Interviewer: A leucine sits among lysines on this target, a bL12 C-terminal domain-containing protein of the amniote large ribosomal subunit.

The target sequence is MGGMVPGAVPAATAPEAAEEDIPKQKERTHFTVCLTEAKPVDKVKLIKEIKNFVQGINLVQAKKLVESLPQEIKANVAKAEAEKIKQALEAVGGTAVLE

The starting 83-residue minibinder is SKRRLKRRYRRRLRRFARRLARRYLRSGEEREEFAEFVGESLDFLDDVIDEFPDNEALIEEILEDLMEDLRREVRRIIRKYRQ

Predicted complex (target, then binder):
């Protein structure tokens, strides 16, 4: 019975060279939040929420933006902020993507 | 009723809009551009009342936002035509 060595440390040969796998998958630090869809029943709430993220926008402009999707809501924001904006838009019936 | 709410809230927004136009706008061009924006704002207010007729707190909040939008639009129009 040519047994394997039980309890041998498989990680004892952990290579330093895991570097070859991930050059194209660096995490992005800044994102653009795009609104791609809006549920009709949530349109008013979504329009109100967009004023919180787009500086200087009025309600009429926000309505037009929601009626002409897809649209960029906010560009070049840090990951944490982008995720908060995405979650806020989704909470009021929007579908948002980070690009 | 939706009709009574619309009449009440539209009257408040129109009254405010007329006050701004009388105080700040001078020419037919300025007034016409502002009237178009007021019309769009009234349409949005109607949409809000149609969707949320029982939520007067929301309707009131939207009215205040629209009034502020009207103030900003007057300033934009003045800047556009008097430069």

How do they meet?

Designer: Every structure and outcome here is computed, not measured. That leucine, target Leu59, contacts binder Phe44 on helix 2 and Ile62 and Leu66 on helix 3. Nearby, acidic binder residues pair with target Lys48, Lys51 and Lys64.

Interviewer: Each variant is compared with its parent, the best binder so far. Is Asp69Lys bad news for binding?

Designer: Yes, predicted binding is far worse. On helix 3, Asp69 forms a salt bridge with target Lys51, rests against Asn58 and hydrogen-bonds to the Leu59 backbone. Lysine probably repels Lys51 and cannot accept that hydrogen bond, though the variant has no reliable placement.

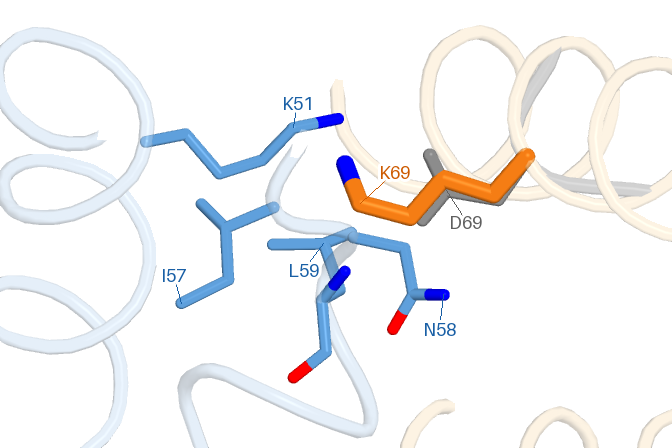
Asp69Lys is laid onto the parent's pose near target Lys51, Asn58 and Leu59, with the old side chain gray, the new orange and target residues blue. Here and below, any dashes link polar atoms that lie close in one sampled model; some don't hold up in repeat predictions, and the text doesn't count them.

Interviewer: If Glu40Ile, Ser41Asp, Phe52Met and Leu58Val were the only differences, would binding remain the same?

Designer: No, it is predicted to fall sharply, leaving the new contacts uncertain. On helix 2, Glu40 lies against target Val60 and pairs with Lys64. Isoleucine cannot keep that salt bridge, but any of the four substitutions could contribute.

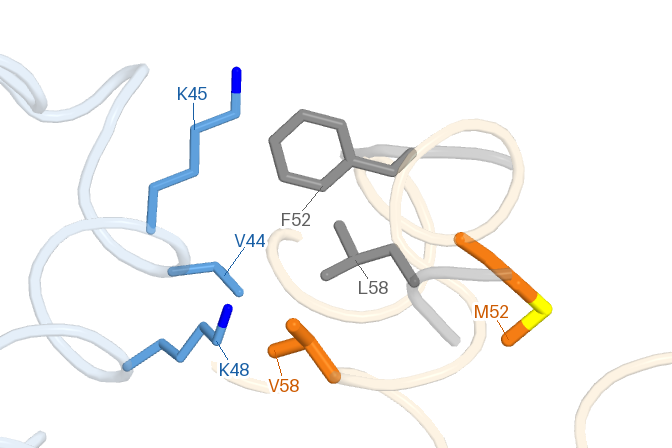
Phe52Met and Leu58Val appear with target Val44, Lys45 and Lys48.

Interviewer: Does Arg72Asn reduce affinity?

Designer: No, predicted affinity stays about level, and the parent is kept. Neither side chain at this helix 3 position touches the target steadily.

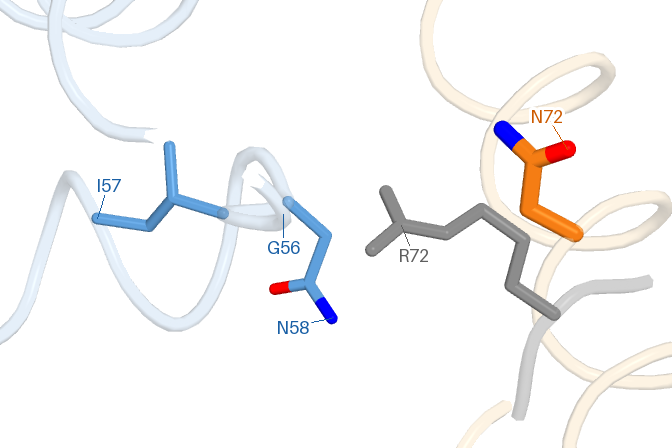
Arg72Asn appears with target Gly56, Ile57 and Asn58.

Interviewer: Does the design bind better with Phe44Lys, Asp47His, Glu51Leu and Glu61Asp?

Designer: No, it is predicted to bind far worse, with no dependable arrangement on the target. Binder Phe44 nestles against target Ile47, Leu59 and Lys63. A charge in that largely nonpolar patch is a likely cause, although shortening Glu61 could also strain its salt bridge to target Lys48.

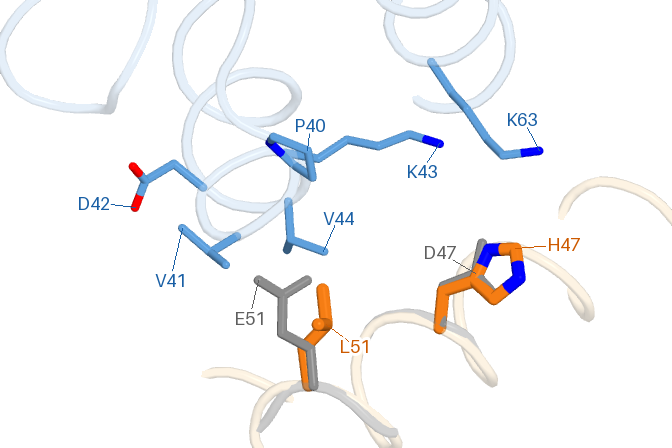
Glu51Leu and Asp47His are laid onto the parent's pose near target Pro40, Val41, Val44 and Lys63.

Interviewer: True or false: Phe37Tyr, Glu40Lys, Ile62Glu and Arg72Glu together strengthen binding.

Designer: False; modelled binding is much weaker and the complex is ill defined. In the parent, Phe37 covers target Asn58 and Val60, while Ile62 meets target Lys48 and Leu59. Burying an acid at position 62 may be costly, as may facing target Lys64 with a lysine at 40.

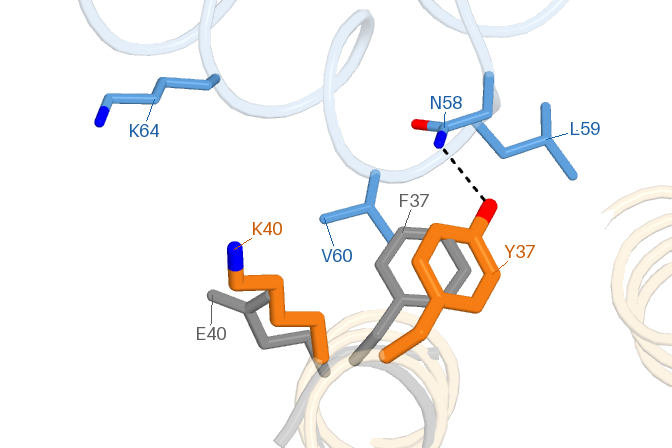
Phe37Tyr and Glu40Lys appear with target Asn58, Val60 and Lys64.

Interviewer: Does Leu66Lys hurt binding?

Designer: Yes, it is predicted to hurt badly. Binder Leu66 lies against target Leu59, where the two can shield each other from water. The lysine's position is uncertain, but its charge probably resists similar burial.

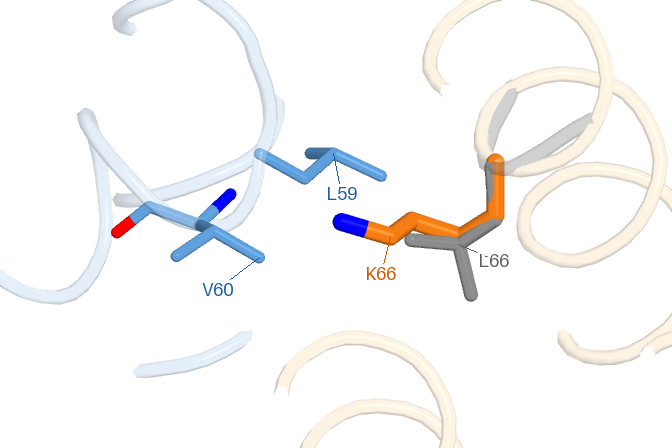
Leu66Lys is laid onto the parent's pose near target Leu59 and Val60.

Interviewer: Is Tyr9Phe bad news?

Designer: No, the prediction is neither good nor bad, so Tyr9 stays. The substitution removes a hydroxyl on helix 1, where neither ring makes lasting contact with the target.

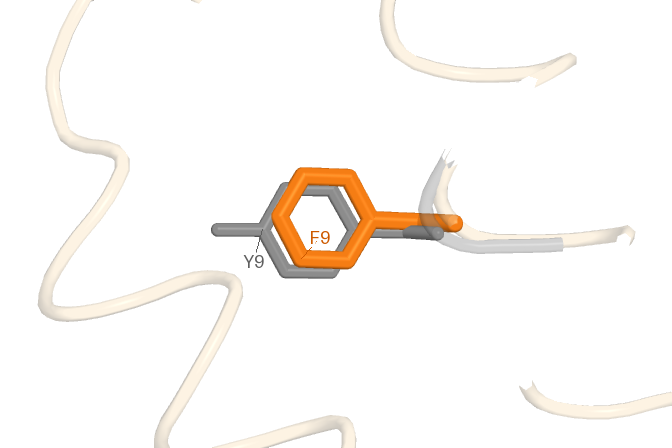
Tyr9Phe appears with no target residue close enough to draw.

Interviewer: With Val48Phe as the only difference, would binding remain the same?

Designer: No, it is expected to decrease. Both side chains reach target Val44 from helix 2. Binder Phe44 gains contact with target Val60, but Phe37 loses it, and Glu40 loses its salt bridge to target Lys64. The bulky ring may shift how the helix sits.

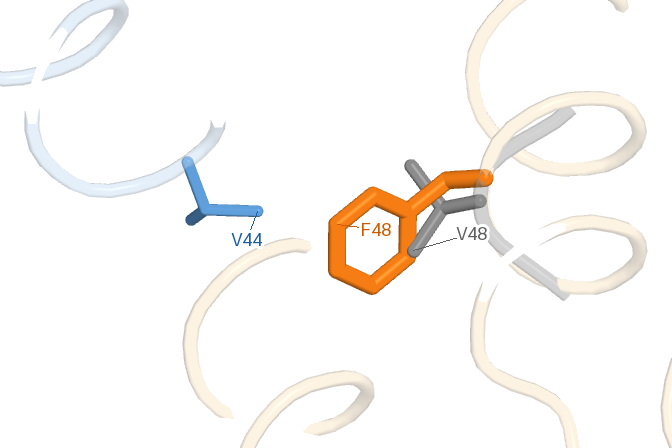
Val48Phe appears beside target Val44, with the parent laid onto the new pose.

Interviewer: Does Phe52Met alone reduce affinity?

Designer: No, it raises predicted affinity, and this variant becomes the parent. In a binder loop, Phe52 leans on target Val44, whereas methionine only grazes Lys45, and binder Glu51 now settles against Val44. A flexible side chain may let its neighbours fit better, though these contacts explain the gain only partly. The earlier loss with Phe52Met therefore probably involves its companion substitutions.

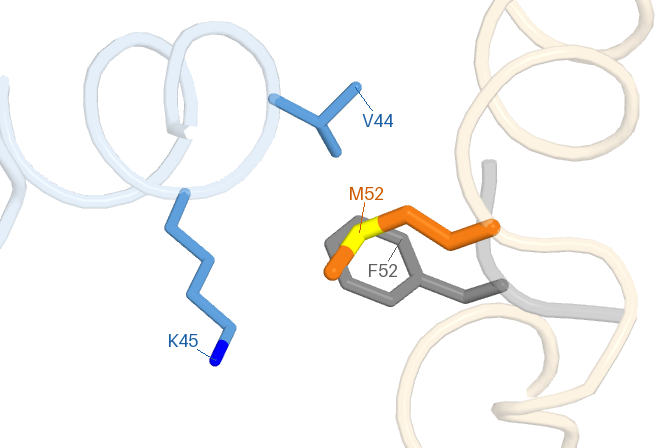
Phe52Met appears with target Val44 and Lys45.

Interviewer: Is binding better with Glu40Asp, Val48Asn, Glu51Leu and Asp69Asn?

Designer: No, it is computed to be far worse, without a trustworthy pose. Asp69Asn removes the charge that pairs with target Lys51, and Val48Asn puts a polar group where valine meets target Val44. Either could matter, but neither is isolated.

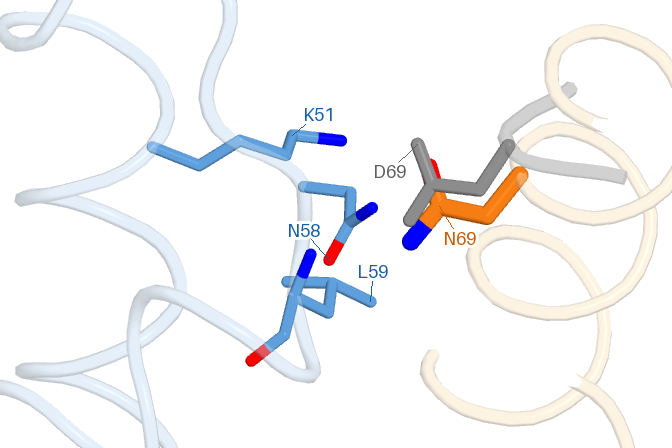
Asp69Asn appears with target Lys51, Asn58 and Leu59.

Interviewer: True or false: Asp65Glu strengthens binding.

Designer: False; predicted binding is essentially unchanged, and the parent stays. Either acid on helix 3 pairs with target Lys48 and touches Leu59, so the extra length seems to add little. Binder Asp47 also comes near the like charge of target Glu67.

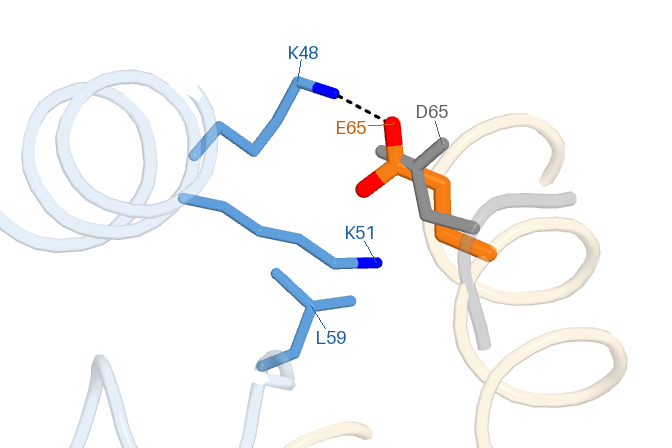
Asp65Glu appears with target Lys48, Lys51 and Leu59.

Interviewer: Do Val48Leu, Glu51Lys, Leu58Tyr and Asp69Asn hurt binding?

Designer: Yes, the predicted loss is large, and the new contacts are unresolved. In the parent, Val48 and Glu51 meet target Val44, and Leu58 meets target Lys48. Those side chains all grow, while position 69 again loses its charge, a recurring suspect.

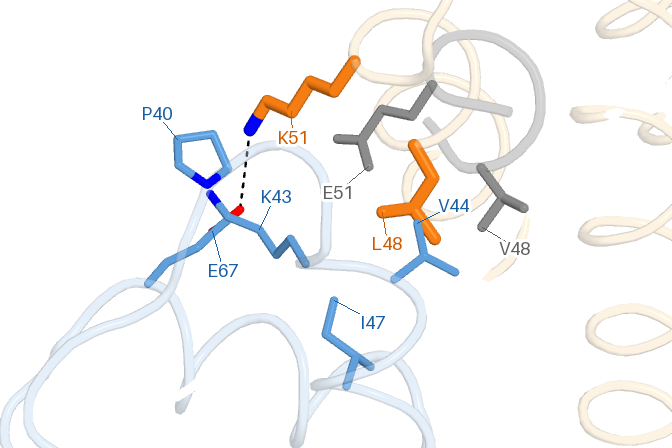
Glu51Lys and Val48Leu appear with target Pro40, Lys43, Val44 and Ile47.

Interviewer: Is Asp47Asn bad news?

Designer: No, it is predicted to be about neutral, and it is not carried forward. Acid and amide alike only brush target Lys63 from helix 2. Binder Glu51 loses its contact with target Val44 at no evident cost.

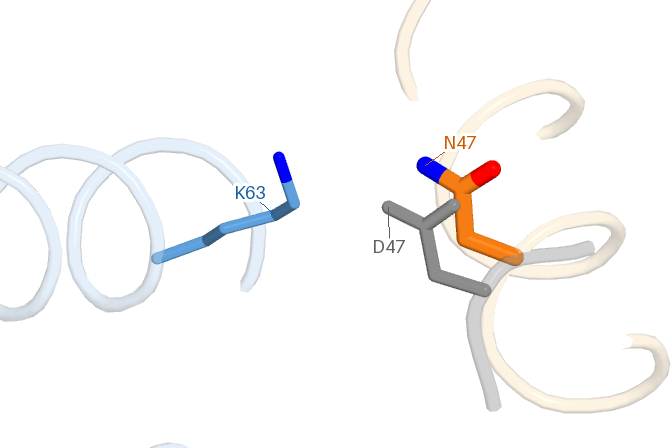
Asp47Asn appears with target Lys63.

Interviewer: If Asp47Glu, Ala57Gly, Leu58Phe and Asp65Leu were the only differences, would binding remain the same?

Designer: No, it is predicted to increase, and all four enter the new parent. The longer Glu47 forms salt bridges with target Lys43 and Lys63, despite lying near Glu67. On helix 3, Phe58 spreads over target Val44, Lys45 and Lys48, where leucine rests only on Lys48. Leu65 gives up the salt bridge to target Lys48 but lies against Lys48, Lys51 and Leu59.

A lysine has a hydrocarbon stem below its charged tip, which may explain why nonpolar partners suit this patch. Elsewhere, binder Phe44 gains target Val44, and binder Ile62 loses target Leu59. Position 57 has no steady contact before or after. No single substitution can claim the gain.

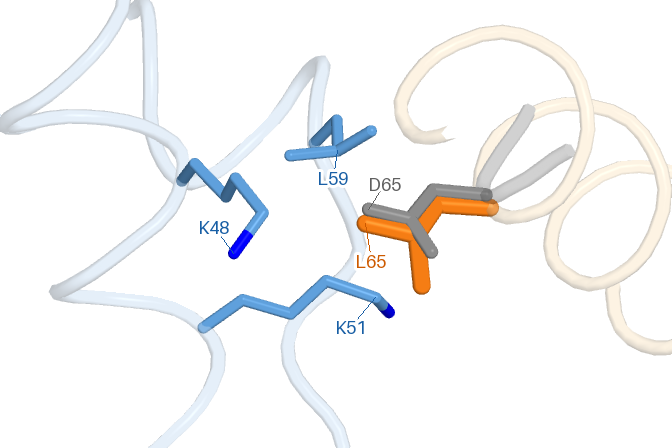
Asp65Leu appears with target Lys48, Lys51 and Leu59.

Interviewer: Does Phe44Lys alone reduce affinity?

Designer: Yes, predicted affinity drops steeply, and no convincing complex emerges. The parent's ring spans target Val44, Ile47, Leu59 and Lys63. Lysine probably leaves that patch poorly filled while bringing positive charge toward Lys63.

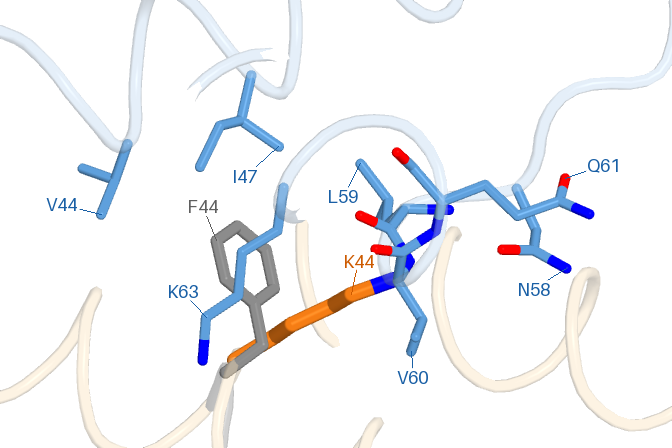
Phe44Lys is laid onto the parent's pose near target Val44, Ile47, Leu59 and Lys63.

Interviewer: Does the design bind better with Glu47Pro, Ile62Ala, Arg72Phe and Glu73Arg?

Designer: No, modelled binding is far worse and the placement is unreliable. Proline removes Glu47's salt bridges and may distort helix 2, while alanine offers target Lys48 less surface than Ile62 does. Binder Glu73 only skims target Asn58. Any relief from removing Arg72's charge, now near target Lys51, fails to rescue the combination.

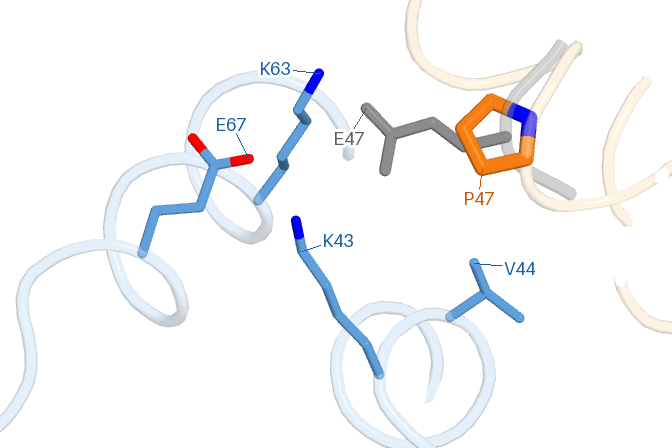
Glu47Pro is laid onto the parent's pose near target Lys43, Lys63 and Glu67.

Interviewer: True or false: Glu51Lys, Glu61Gln, Leu65Gln and Asp69Glu strengthen binding.

Designer: False; predicted binding weakens. The binder's new Lys51 still meets target Val44, and Glu69 keeps the salt bridge and backbone hydrogen bond. However, Gln61 loses the salt bridge to target Lys48, and Gln65 retains only target Leu59. Poorer engagement of the target's lysines is a plausible cause.

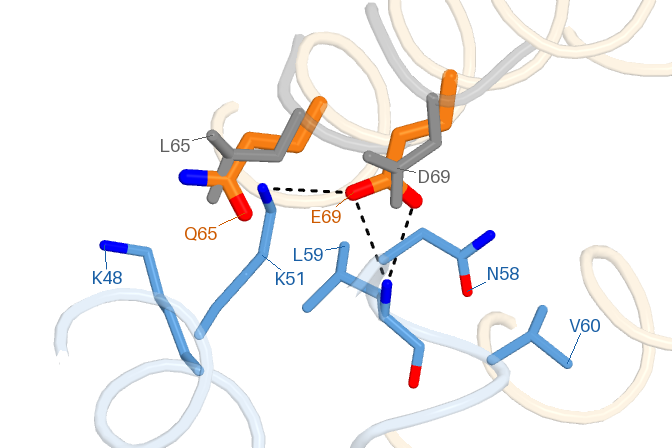
Asp69Glu and Leu65Gln appear with target Lys48, Lys51, Asn58 and Leu59.

Interviewer: Does Phe58Glu hurt binding?

Designer: Yes, it is predicted to hurt. Glutamate gains a salt bridge with target Lys48 but gives up the ring's coverage of Val44, Lys45 and Lys48. Binder Ile62 and Leu65 also lose contact with Lys48. Here, broad packing seems worth more than another charge pair.

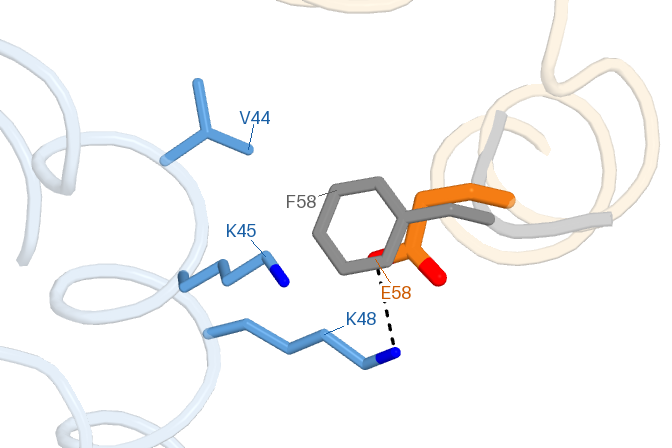
Phe58Glu appears with target Val44, Lys45 and Lys48.

Interviewer: Are Phe58Glu, Leu65Gln, Leu66Trp and Asp69Asn together bad news?

Designer: Yes, expected binding is far worse, with no clear docking position. Phe58Glu is already unfavorable alone. In addition, glutamine may cover the target's lysines less well, tryptophan may crowd target Leu59, and asparagine cannot form the salt bridge to target Lys51.

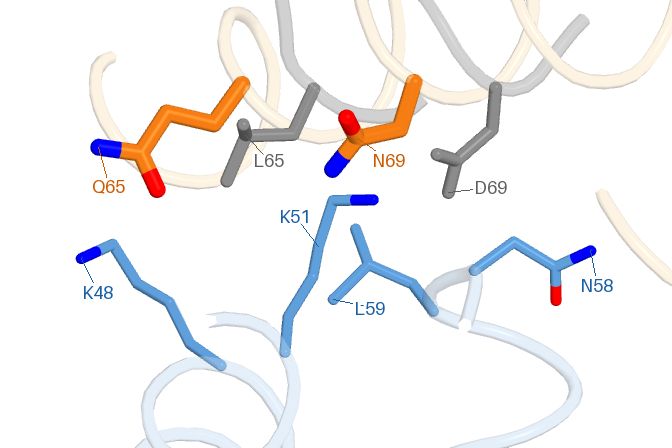
Leu65Gln and Asp69Asn are laid onto the parent's pose near target Lys48, Lys51, Asn58 and Leu59.

Interviewer: Which design is best overall?

Designer: The one carrying Asp47Glu, Phe52Met, Ala57Gly, Leu58Phe and Asp65Leu. It is predicted to bind far better than the start, with a confidently modelled interface.

Its sequence is SKRRLKRRYRRRLRRFARRLARRYLRSGEEREEFAEFVGESLDFLDEVIDEMPDNEGFIEEILELLMEDLRREVRRIIRKYRQ

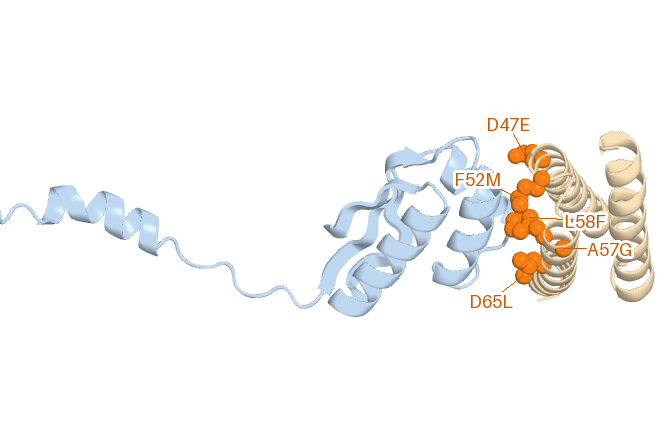
The final complex shows the target in pale blue and the binder in pale orange, with side chains that differ from the start as orange spheres.

Interviewer: What does this target want from a binder?

Designer: The predictions favor a nonpolar center, with binder Phe44 and Leu66 against target Leu59, and Phe37 alongside on target Val60. They also favor covering the target's lysines with Phe58 and, less certainly, Leu65. Near target Val44, they prefer compact valine at binder position 48 and flexible methionine at 52 over phenylalanine.

Around that center, the favored design places acids at binder positions 40, 47, 61 and 69, each paired with lysine, and Asp69 also holds the target backbone. The predictions argue against lysine at 44, 66 or 69 and, from combined substitutions only, against neutralizing 69 or putting proline at 47. They also discourage trading the ring at 58 for an acid, even when that acid makes a salt bridge.